# Substitutions in a minibinder against a bacterial Cro/CI family transcriptional regulator

Target, a bacterial Cro/CI family transcriptional regulator: MKNKSDFKEFIGKHYGTQTRMAKELGITAATINGWIKRNPRGILKYAPEIVKDKNVTASQIVWEVMHHERYLQE

Starting minibinder: FSIEELKELIQDASKDQIKVYKKEDPKTAGELKKIKKKAEKASLKELKKILKKLKKIFKKFDKKYGKKYPDANDAVYAQVSDAEDVLEYLEN

This is the structural model for those sequences.
Amino acid sequence: MKNKSDFKEFIGKHYGTQTRMAKELGITAATINGWIKRNPRGILKYAPEIVKDKNVTASQIVWEVMHHERYLQE
Amino acid sequence: FSIEELKELIQDASKDQIKVYKKEDPKTAGELKKIKKKAEKASLKELKKILKKLKKIFKKFDKKYGKKYPDANDAVYAQVSDAEDVLEYLEN
Repeated sequence: MKNKSDFKEFIGKHYGTQTRMAKELGITAATINGWIKRNPRGILKYAPEIVKDKNVTASQIVWEVMHHERYLQE
Repeated sequence: FSIEELKELIQDASKDQIKVYKKEDPKTAGELKKIKKKAEKASLKELKKILKKLKKIFKKFDKKYGKKYPDANDAVYAQVSDAEDVLEYLEN
């Protein structure tokens, strides 16, 4: 099986879709896709808003970023 | 998730590609306009076939125009990915 990343699942769990997440954060779906494809650290700029609005911690967001960065490097 | 959200995602993905194809390949823009219109009143089965065709067109877009139009490419990539997730939910 391929090495799976939880980053897209994290988005799905808390927002449903990348497009819905974009609307809630006031950014574009293109920006979120760029996080998924190339630079997951981009989500960190929005971590305070995500923690405020969802039942997640900053540590969970950092974990998702670190795990996805490893996935992208394989 | 709803069938209307799936329609909206397909229509948005078509629209974002049309903006590029109007200048680069008007014939393909025409195909996408037909896809956009067809999705408005499509059944779930029809939307599955439409999404399959849209993905095929986007594969060519990604290859030929993805570097030239990175924002449009990322937007359509996200919209197609979301559409696949919504379709999977609606079929189960």

All structures and binding outcomes below were computed, and none was measured.

## F1Y + E8D

With F1→Y + E8→D, the binder was predicted to form its complex less readily than the starting design. At the N-terminus, Y1 kept the phenylalanine's packing against target G16, T17 and R20 and added a hydrogen bond to the G16 backbone. In helix 1, the shorter D8 lost a marginal contact with target K23. These changes did not clearly explain the decline.

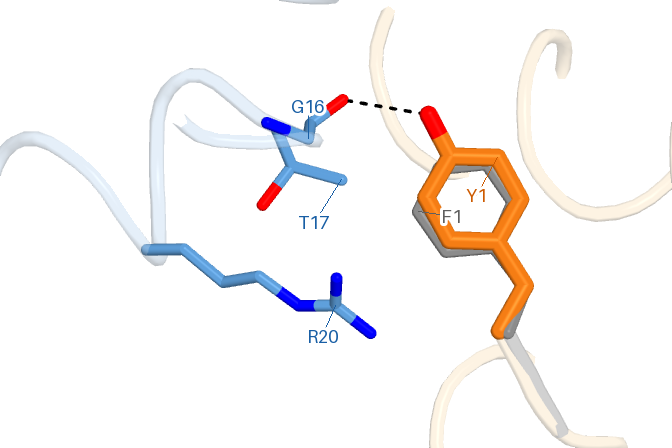
Binder F1→Y beside target G16, T17 and R20, with the old side chain in gray, the new one in orange and target residues in blue. These views use one predicted model apiece and draw its polar contacts as dashes; the text goes by what most predictions agree on, which may be fewer bonds.

## D71E + Y77A

With D71→E + Y77→A, both in helix 4, the binder likely ranked above the starting design, and both substitutions were kept. E71 grazed target A30, as D71 had. A77 gave up most of the tyrosine's packing on target N33, and binder D74 lost its hydrogen bond to N33. Removing the ring may have eased the fit, but the contacts alone did not account for the gain.

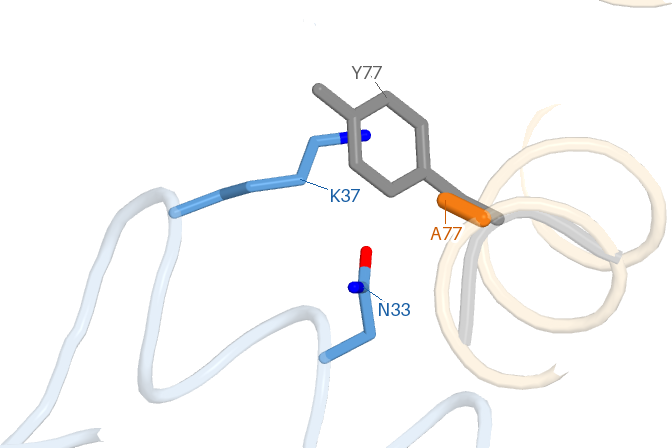
Binder Y77→A beside target N33 and K37.

## D16T + Q79F

The D16→T + Q79→F mutant was predicted to bind more strongly than the best design so far, and both substitutions were carried forward. Position 16, in helix 1, made no stable target contact with either residue. In helix 4, F79 lightly touched target T19 and A29, which Q79 had not engaged. Their methyl groups plausibly suited a nonpolar ring, although its contribution was not isolated.

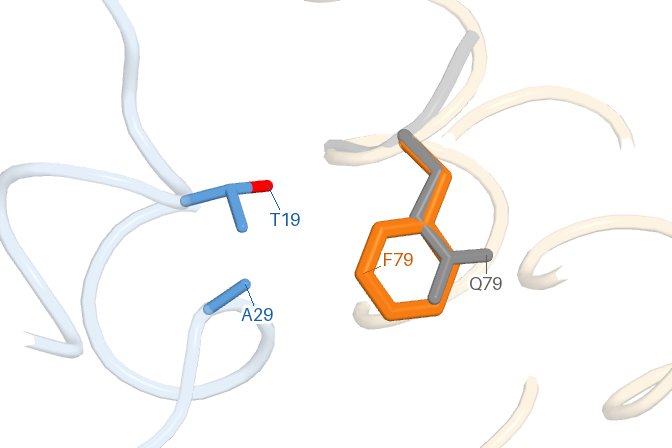
Binder Q79→F beside target T19 and A29.

## E71Y + D82H

E71→Y + D82→H was a strongly affinity-reducing change in the prediction, which gave no reliable binding arrangement. E71 had only grazed target A30. D82, in helix 4, had packed on target T17 and Q18 and hydrogen-bonded to the Q18 and T19 backbone and to the T19 side chain. A small carboxylate suits such a cluster of donors, and histidine probably could not replace it.

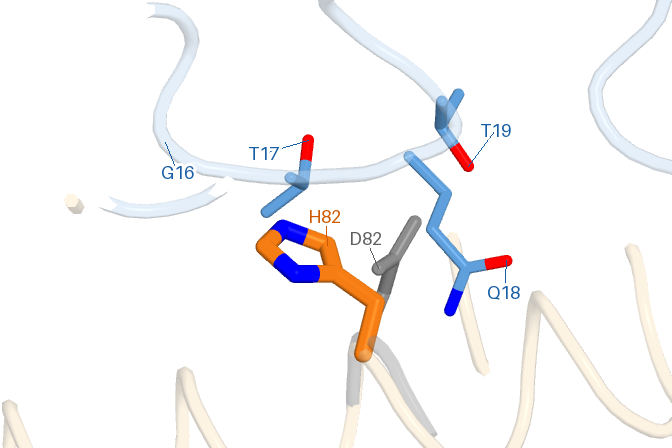
Binder D82→H, laid onto the earlier design's pose, with target G16, T17, Q18 and T19.

## D74S + F79Y

For D74→S + F79→Y, predicted binding deteriorated relative to the best design so far. In helix 4, D74 had packed on target A30 and formed salt bridges with K37 and R38. S74 packed on target A30 and N33 and hydrogen-bonded to R38, but offered no charge, which may explain the decline. Y79 retained the light contacts of F79, while binder A78 lost its packing on target N33.

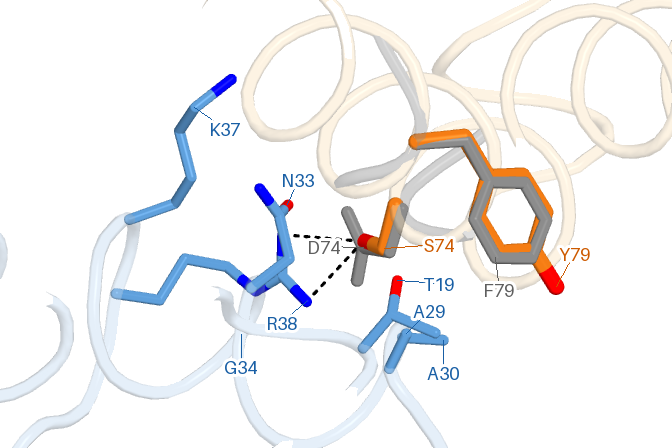
Binder D74→S + F79→Y beside target T19, A29, A30, N33, K37 and R38.

## F1P + S81D

The F1→P + S81→D mutant was expected to bind more strongly than the best design so far, and replaced it. P1 lost the packing on target G16 and T17 and only brushed R20. In helix 4, S81 had hydrogen-bonded to target K8 and Q18. D81 kept the Q18 bond and formed a salt bridge with K8, which binder D85 relinquished. Position 81 may be the better place for this charge, although the proline could also have contributed.

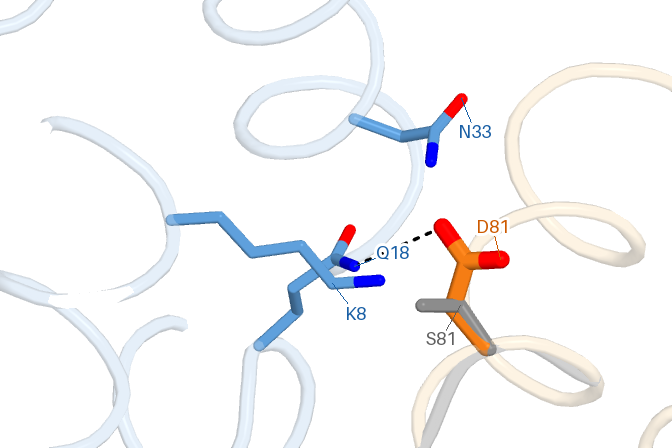
Binder S81→D beside target K8, Q18 and N33.

## A77V + D85P

After A77→V + D85→P, the complex was predicted to form far less readily than with the best design so far. V77 packed on target N33, which alanine had merely grazed, and P85 lost faint contacts with target K2 and K8. Binder E8 gained a salt bridge with target K23, while binder A78 stopped packing on Q18. Proline lacks a backbone NH and may have distorted helix 4.

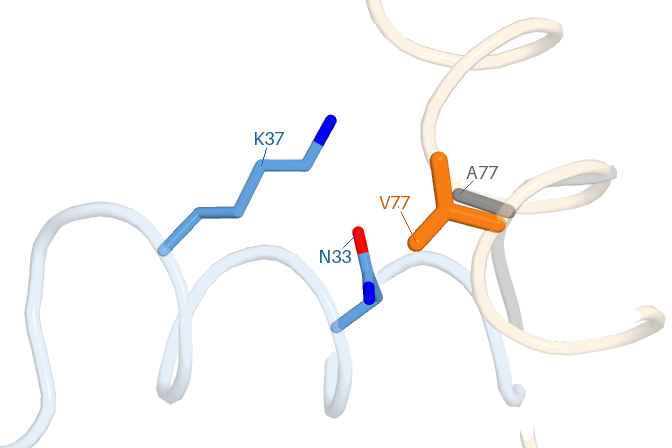
Binder A77→V beside target N33 and K37.

## N73S + E88L

With N73→S + E88→L, both in helix 4, the binder likely ranked alongside the best design so far, which was retained. S73 grazed target K37, as N73 had. L88 lost the glutamate's salt bridge with target K2 and made no lasting contact, suggesting that this peripheral charge pair contributed little.

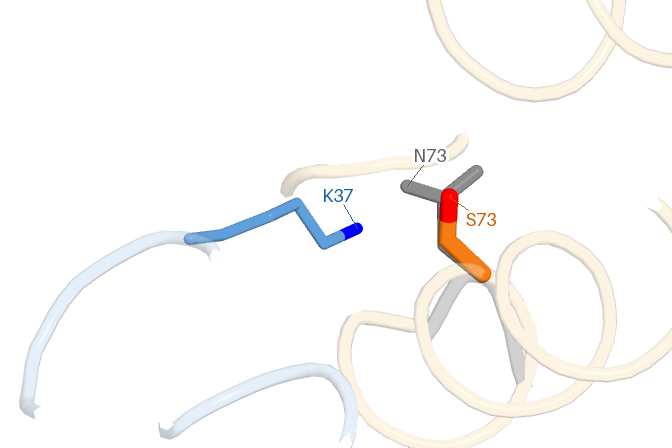
Binder N73→S beside target K37.

## A78L + D82L

The A78→L + D82→L mutant was predicted to bind far less strongly than the best design so far, and could not be placed confidently on the target. A78 had nestled against target Q18, A29 and N33, where leucine may have been too large. L82 also could not accept the hydrogen bonds from target Q18 and T19. Either substitution could have been responsible.

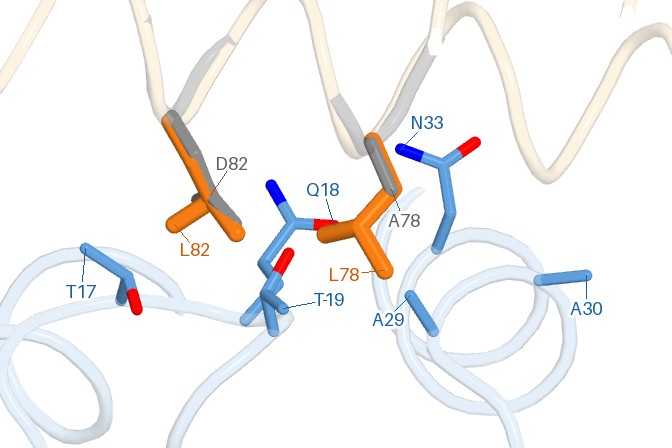
Binder A78→L + D82→L, laid onto the earlier design's pose, with target T17, Q18, T19, A29, A30 and N33.

## L9K + E71K

L9→K + E71→K greatly reduced the computed affinity. In helix 1, K9 exchanged the leucine's packing on target T19 for a hydrogen bond. K71 still grazed target A30, and binder D85 regained its salt bridge with target K8. Lost nonpolar packing and added positive charge against a basic target surface may have outweighed these new polar contacts.

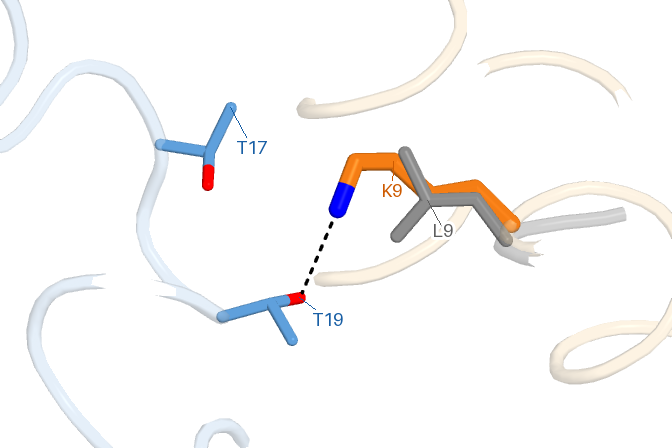
Binder L9→K beside target T17 and T19.

## A77S + D82N

For A77→S + D82→N, predicted binding fell far below that of the best design so far, and no dependable complex emerged. A77 had made only light contact with target N33 and K37. Asparagine nearly matches aspartate in shape but is neutral and replaces an acceptor oxygen with a donor. The target's Q18 and T19 therefore may have required the carboxylate itself, although serine could also have weakened the helix.

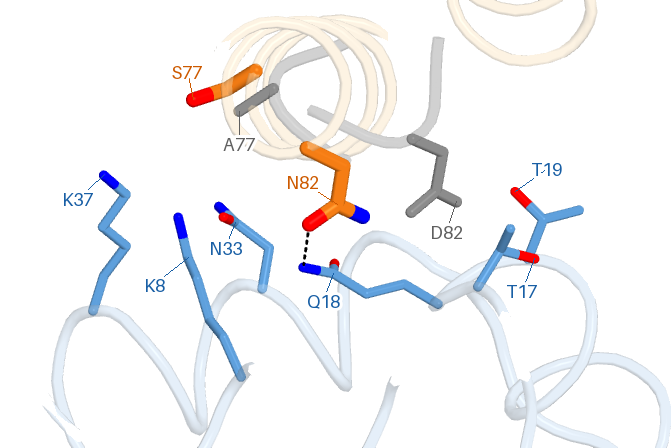
Binder A77→S + D82→N beside target K8, T17, Q18, T19, N33 and K37.

## P1D + F79T

The P1→D + F79→T mutant was expected to show much weaker binding than the best design so far. D1 lost the proline's slight contact with target R20, and T79 lost those of phenylalanine with target T19 and A29. Such faint contacts hardly explained so large a decline. The ring may also have supported the binder's own packing.

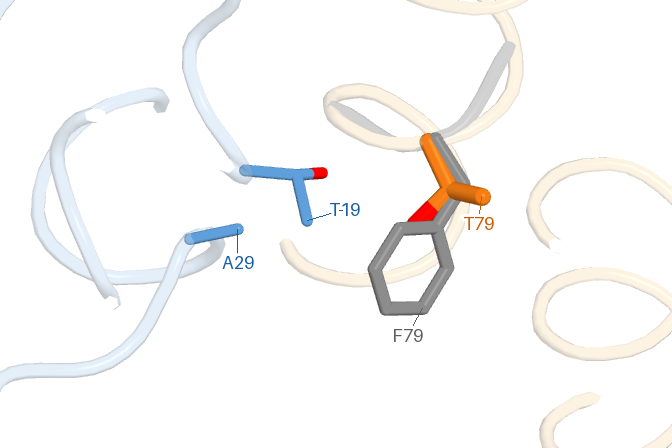
Binder F79→T beside target T19 and A29.

## F79A + D81N

With F79→A + D81→N, the complex was predicted to form much less readily. A79 no longer reached target T19 or A29. N81 hydrogen-bonded to target Q18 and N33, but packed on K8 without a salt bridge, and binder D74 regained its hydrogen bond to N33. The added hydrogen bonds apparently did not compensate for losing both the ring and the charge.

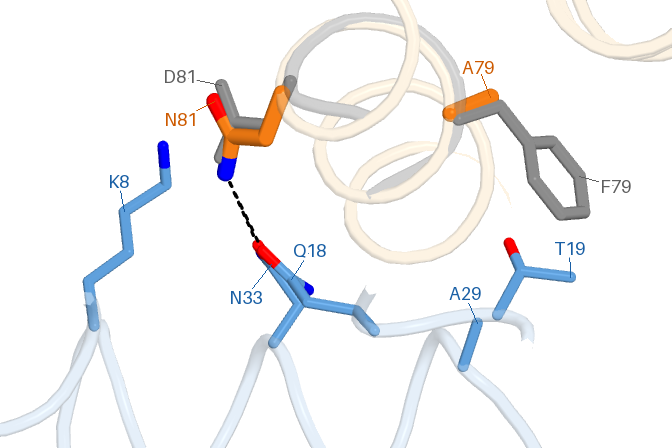
Binder F79→A + D81→N beside target K8, Q18, T19, A29 and N33.

## Q17L + V20I

With Q17→L + V20→I, the binder likely ranked level with the best design so far, and the pair was not adopted. Neither helix 1 position engaged the target before or after substitution. The salt bridge with target K8 moved from binder D81 to D85, suggesting that either aspartate could serve this lysine.

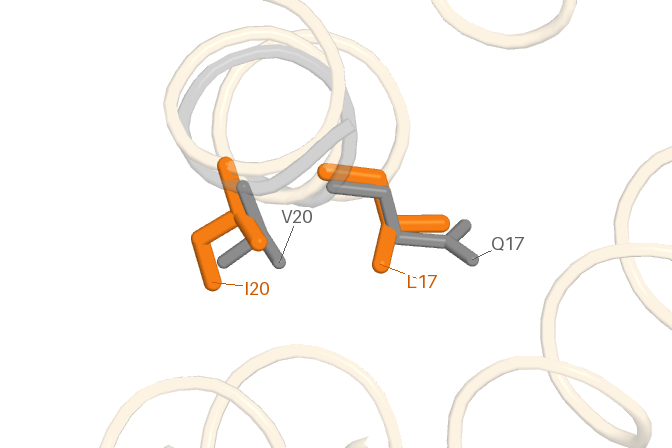
Binder Q17→L + V20→I, with no target residue close enough to be drawn.

## D81Q + D82Y

The D81→Q + D82→Y mutant was predicted to bind far less strongly than the best design so far, with its position on the target unresolved. The substitutions removed both the charge facing target K8 and the carboxylate bonded to target Q18 and T19. Tyrosine was probably also too bulky for the site that D82 had occupied.

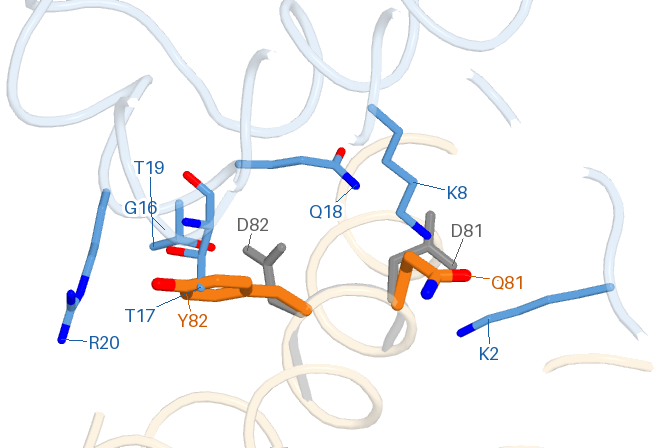
Binder D81→Q + D82→Y, laid onto the earlier design's pose, with target K8, T17, Q18 and T19 among the residues drawn.

## A75V + D85N

A75→V + D85→N was computed to be a strongly affinity-reducing change and yielded no trustworthy complex. A75 had only grazed target A30, and D85 had only grazed target K2 and K8, so the earlier contacts gave no clear explanation. Branched valine may have crowded helix 4, or the lost negative charge may have mattered near the lysines.

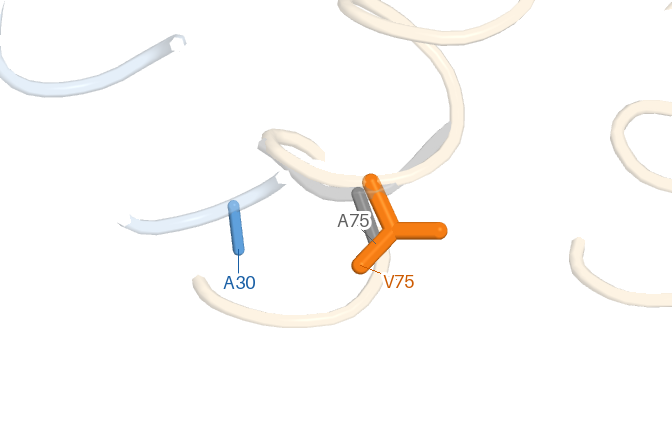
Binder A75→V beside target A30.

## P1Y + D74F

For P1→Y + D74→F, modelled binding deteriorated sharply despite broader contact. Y1 packed on target G16, T17 and R20 and hydrogen-bonded to the G16 backbone. F74 packed on target A30, N33, G34, K37 and R38 but lost the salt bridges to K37 and R38. As with D74→S, the result suggested that this basic patch preferred an acid, although neither mutant isolated that position.

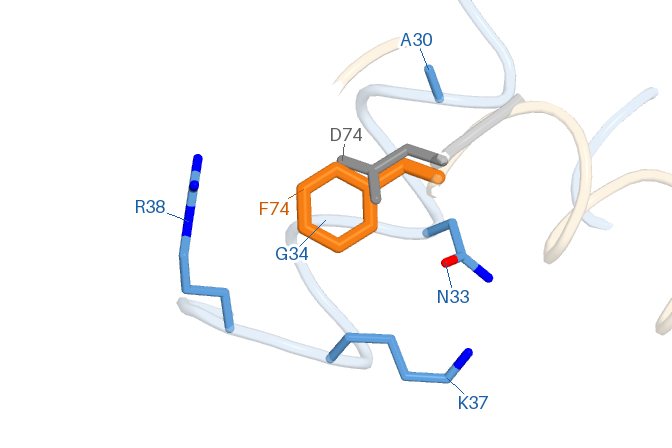
Binder D74→F beside target A30, N33, G34, K37 and R38.

## A77S + D82L

The A77→S + D82→L mutant was expected to bind much more weakly than the best design so far, and no reliable pose was found. Serine replaced a lightly contacting alanine near target N33 and K37. Leucine offered nothing to the hydrogen-bond donors of target Q18 and T19, which seemed the likelier cause.

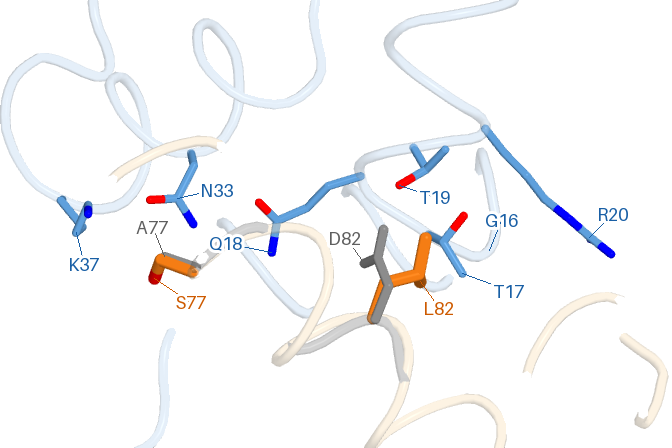
Binder A77→S + D82→L, laid onto the earlier design's pose, with target T17, Q18, T19, N33 and K37 among the residues drawn.

## E71F + D82E

After E71→F + D82→E, the complex was predicted to form far less readily, and its arrangement was uncertain. F71 replaced a residue that had only brushed target A30. E82 preserved the charge but added a methylene, possibly pushing the carboxylate out of register with target Q18 and T19. Length therefore appeared to matter as well, although an effect of F71 could not be excluded.

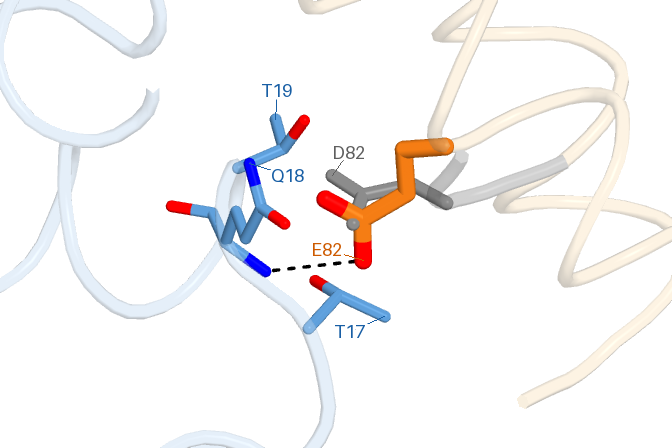
Binder D82→E beside target T17, Q18 and T19.

## The final design

The best design overall carried F1→P + D16→T + D71→E + Y77→A + Q79→F + S81→D. It was predicted to bind far better than the starting design, with a confidently modelled interface.

Final sequence: PSIEELKELIQDASKTQIKVYKKEDPKTAGELKKIKKKAEKASLKELKKILKKLKKIFKKFDKKYGKKYPEANDAVAAFVDDAEDVLEYLEN

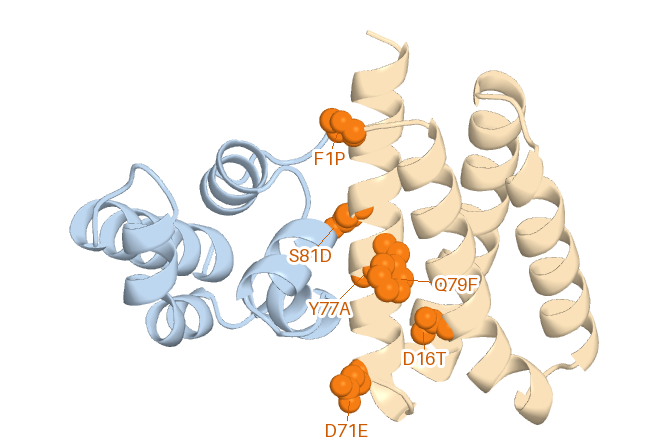
The final complex, with the target in pale blue, the binder in pale orange and the side chains that differ from the start as orange spheres.

## What the target wants from a binder

The predictions favored an acidic face on binder helix 4, centered on D82 hydrogen-bonding to target Q18 and T19. Every mutant that replaced it, even with asparagine or glutamate, lost a reliable pose, although each carried a second substitution. Aspartate was also favored at binder position 74, facing target K37 and R38, and at 81, facing target K8 and Q18. The salt bridge from binder E88 to target K2 appeared dispensable.

Around these charges, the favored binder residues were alanine at 75, 77 and 78, phenylalanine at 79, and leucine at 9 against target T19. Binder E5 paired with target R20 but was never varied. The predictions argued against neutralizing the central aspartates, enlarging the alanines, shrinking F79, placing proline within helix 4 or adding lysines at the interface. Extra contacts alone did not reliably improve predicted binding.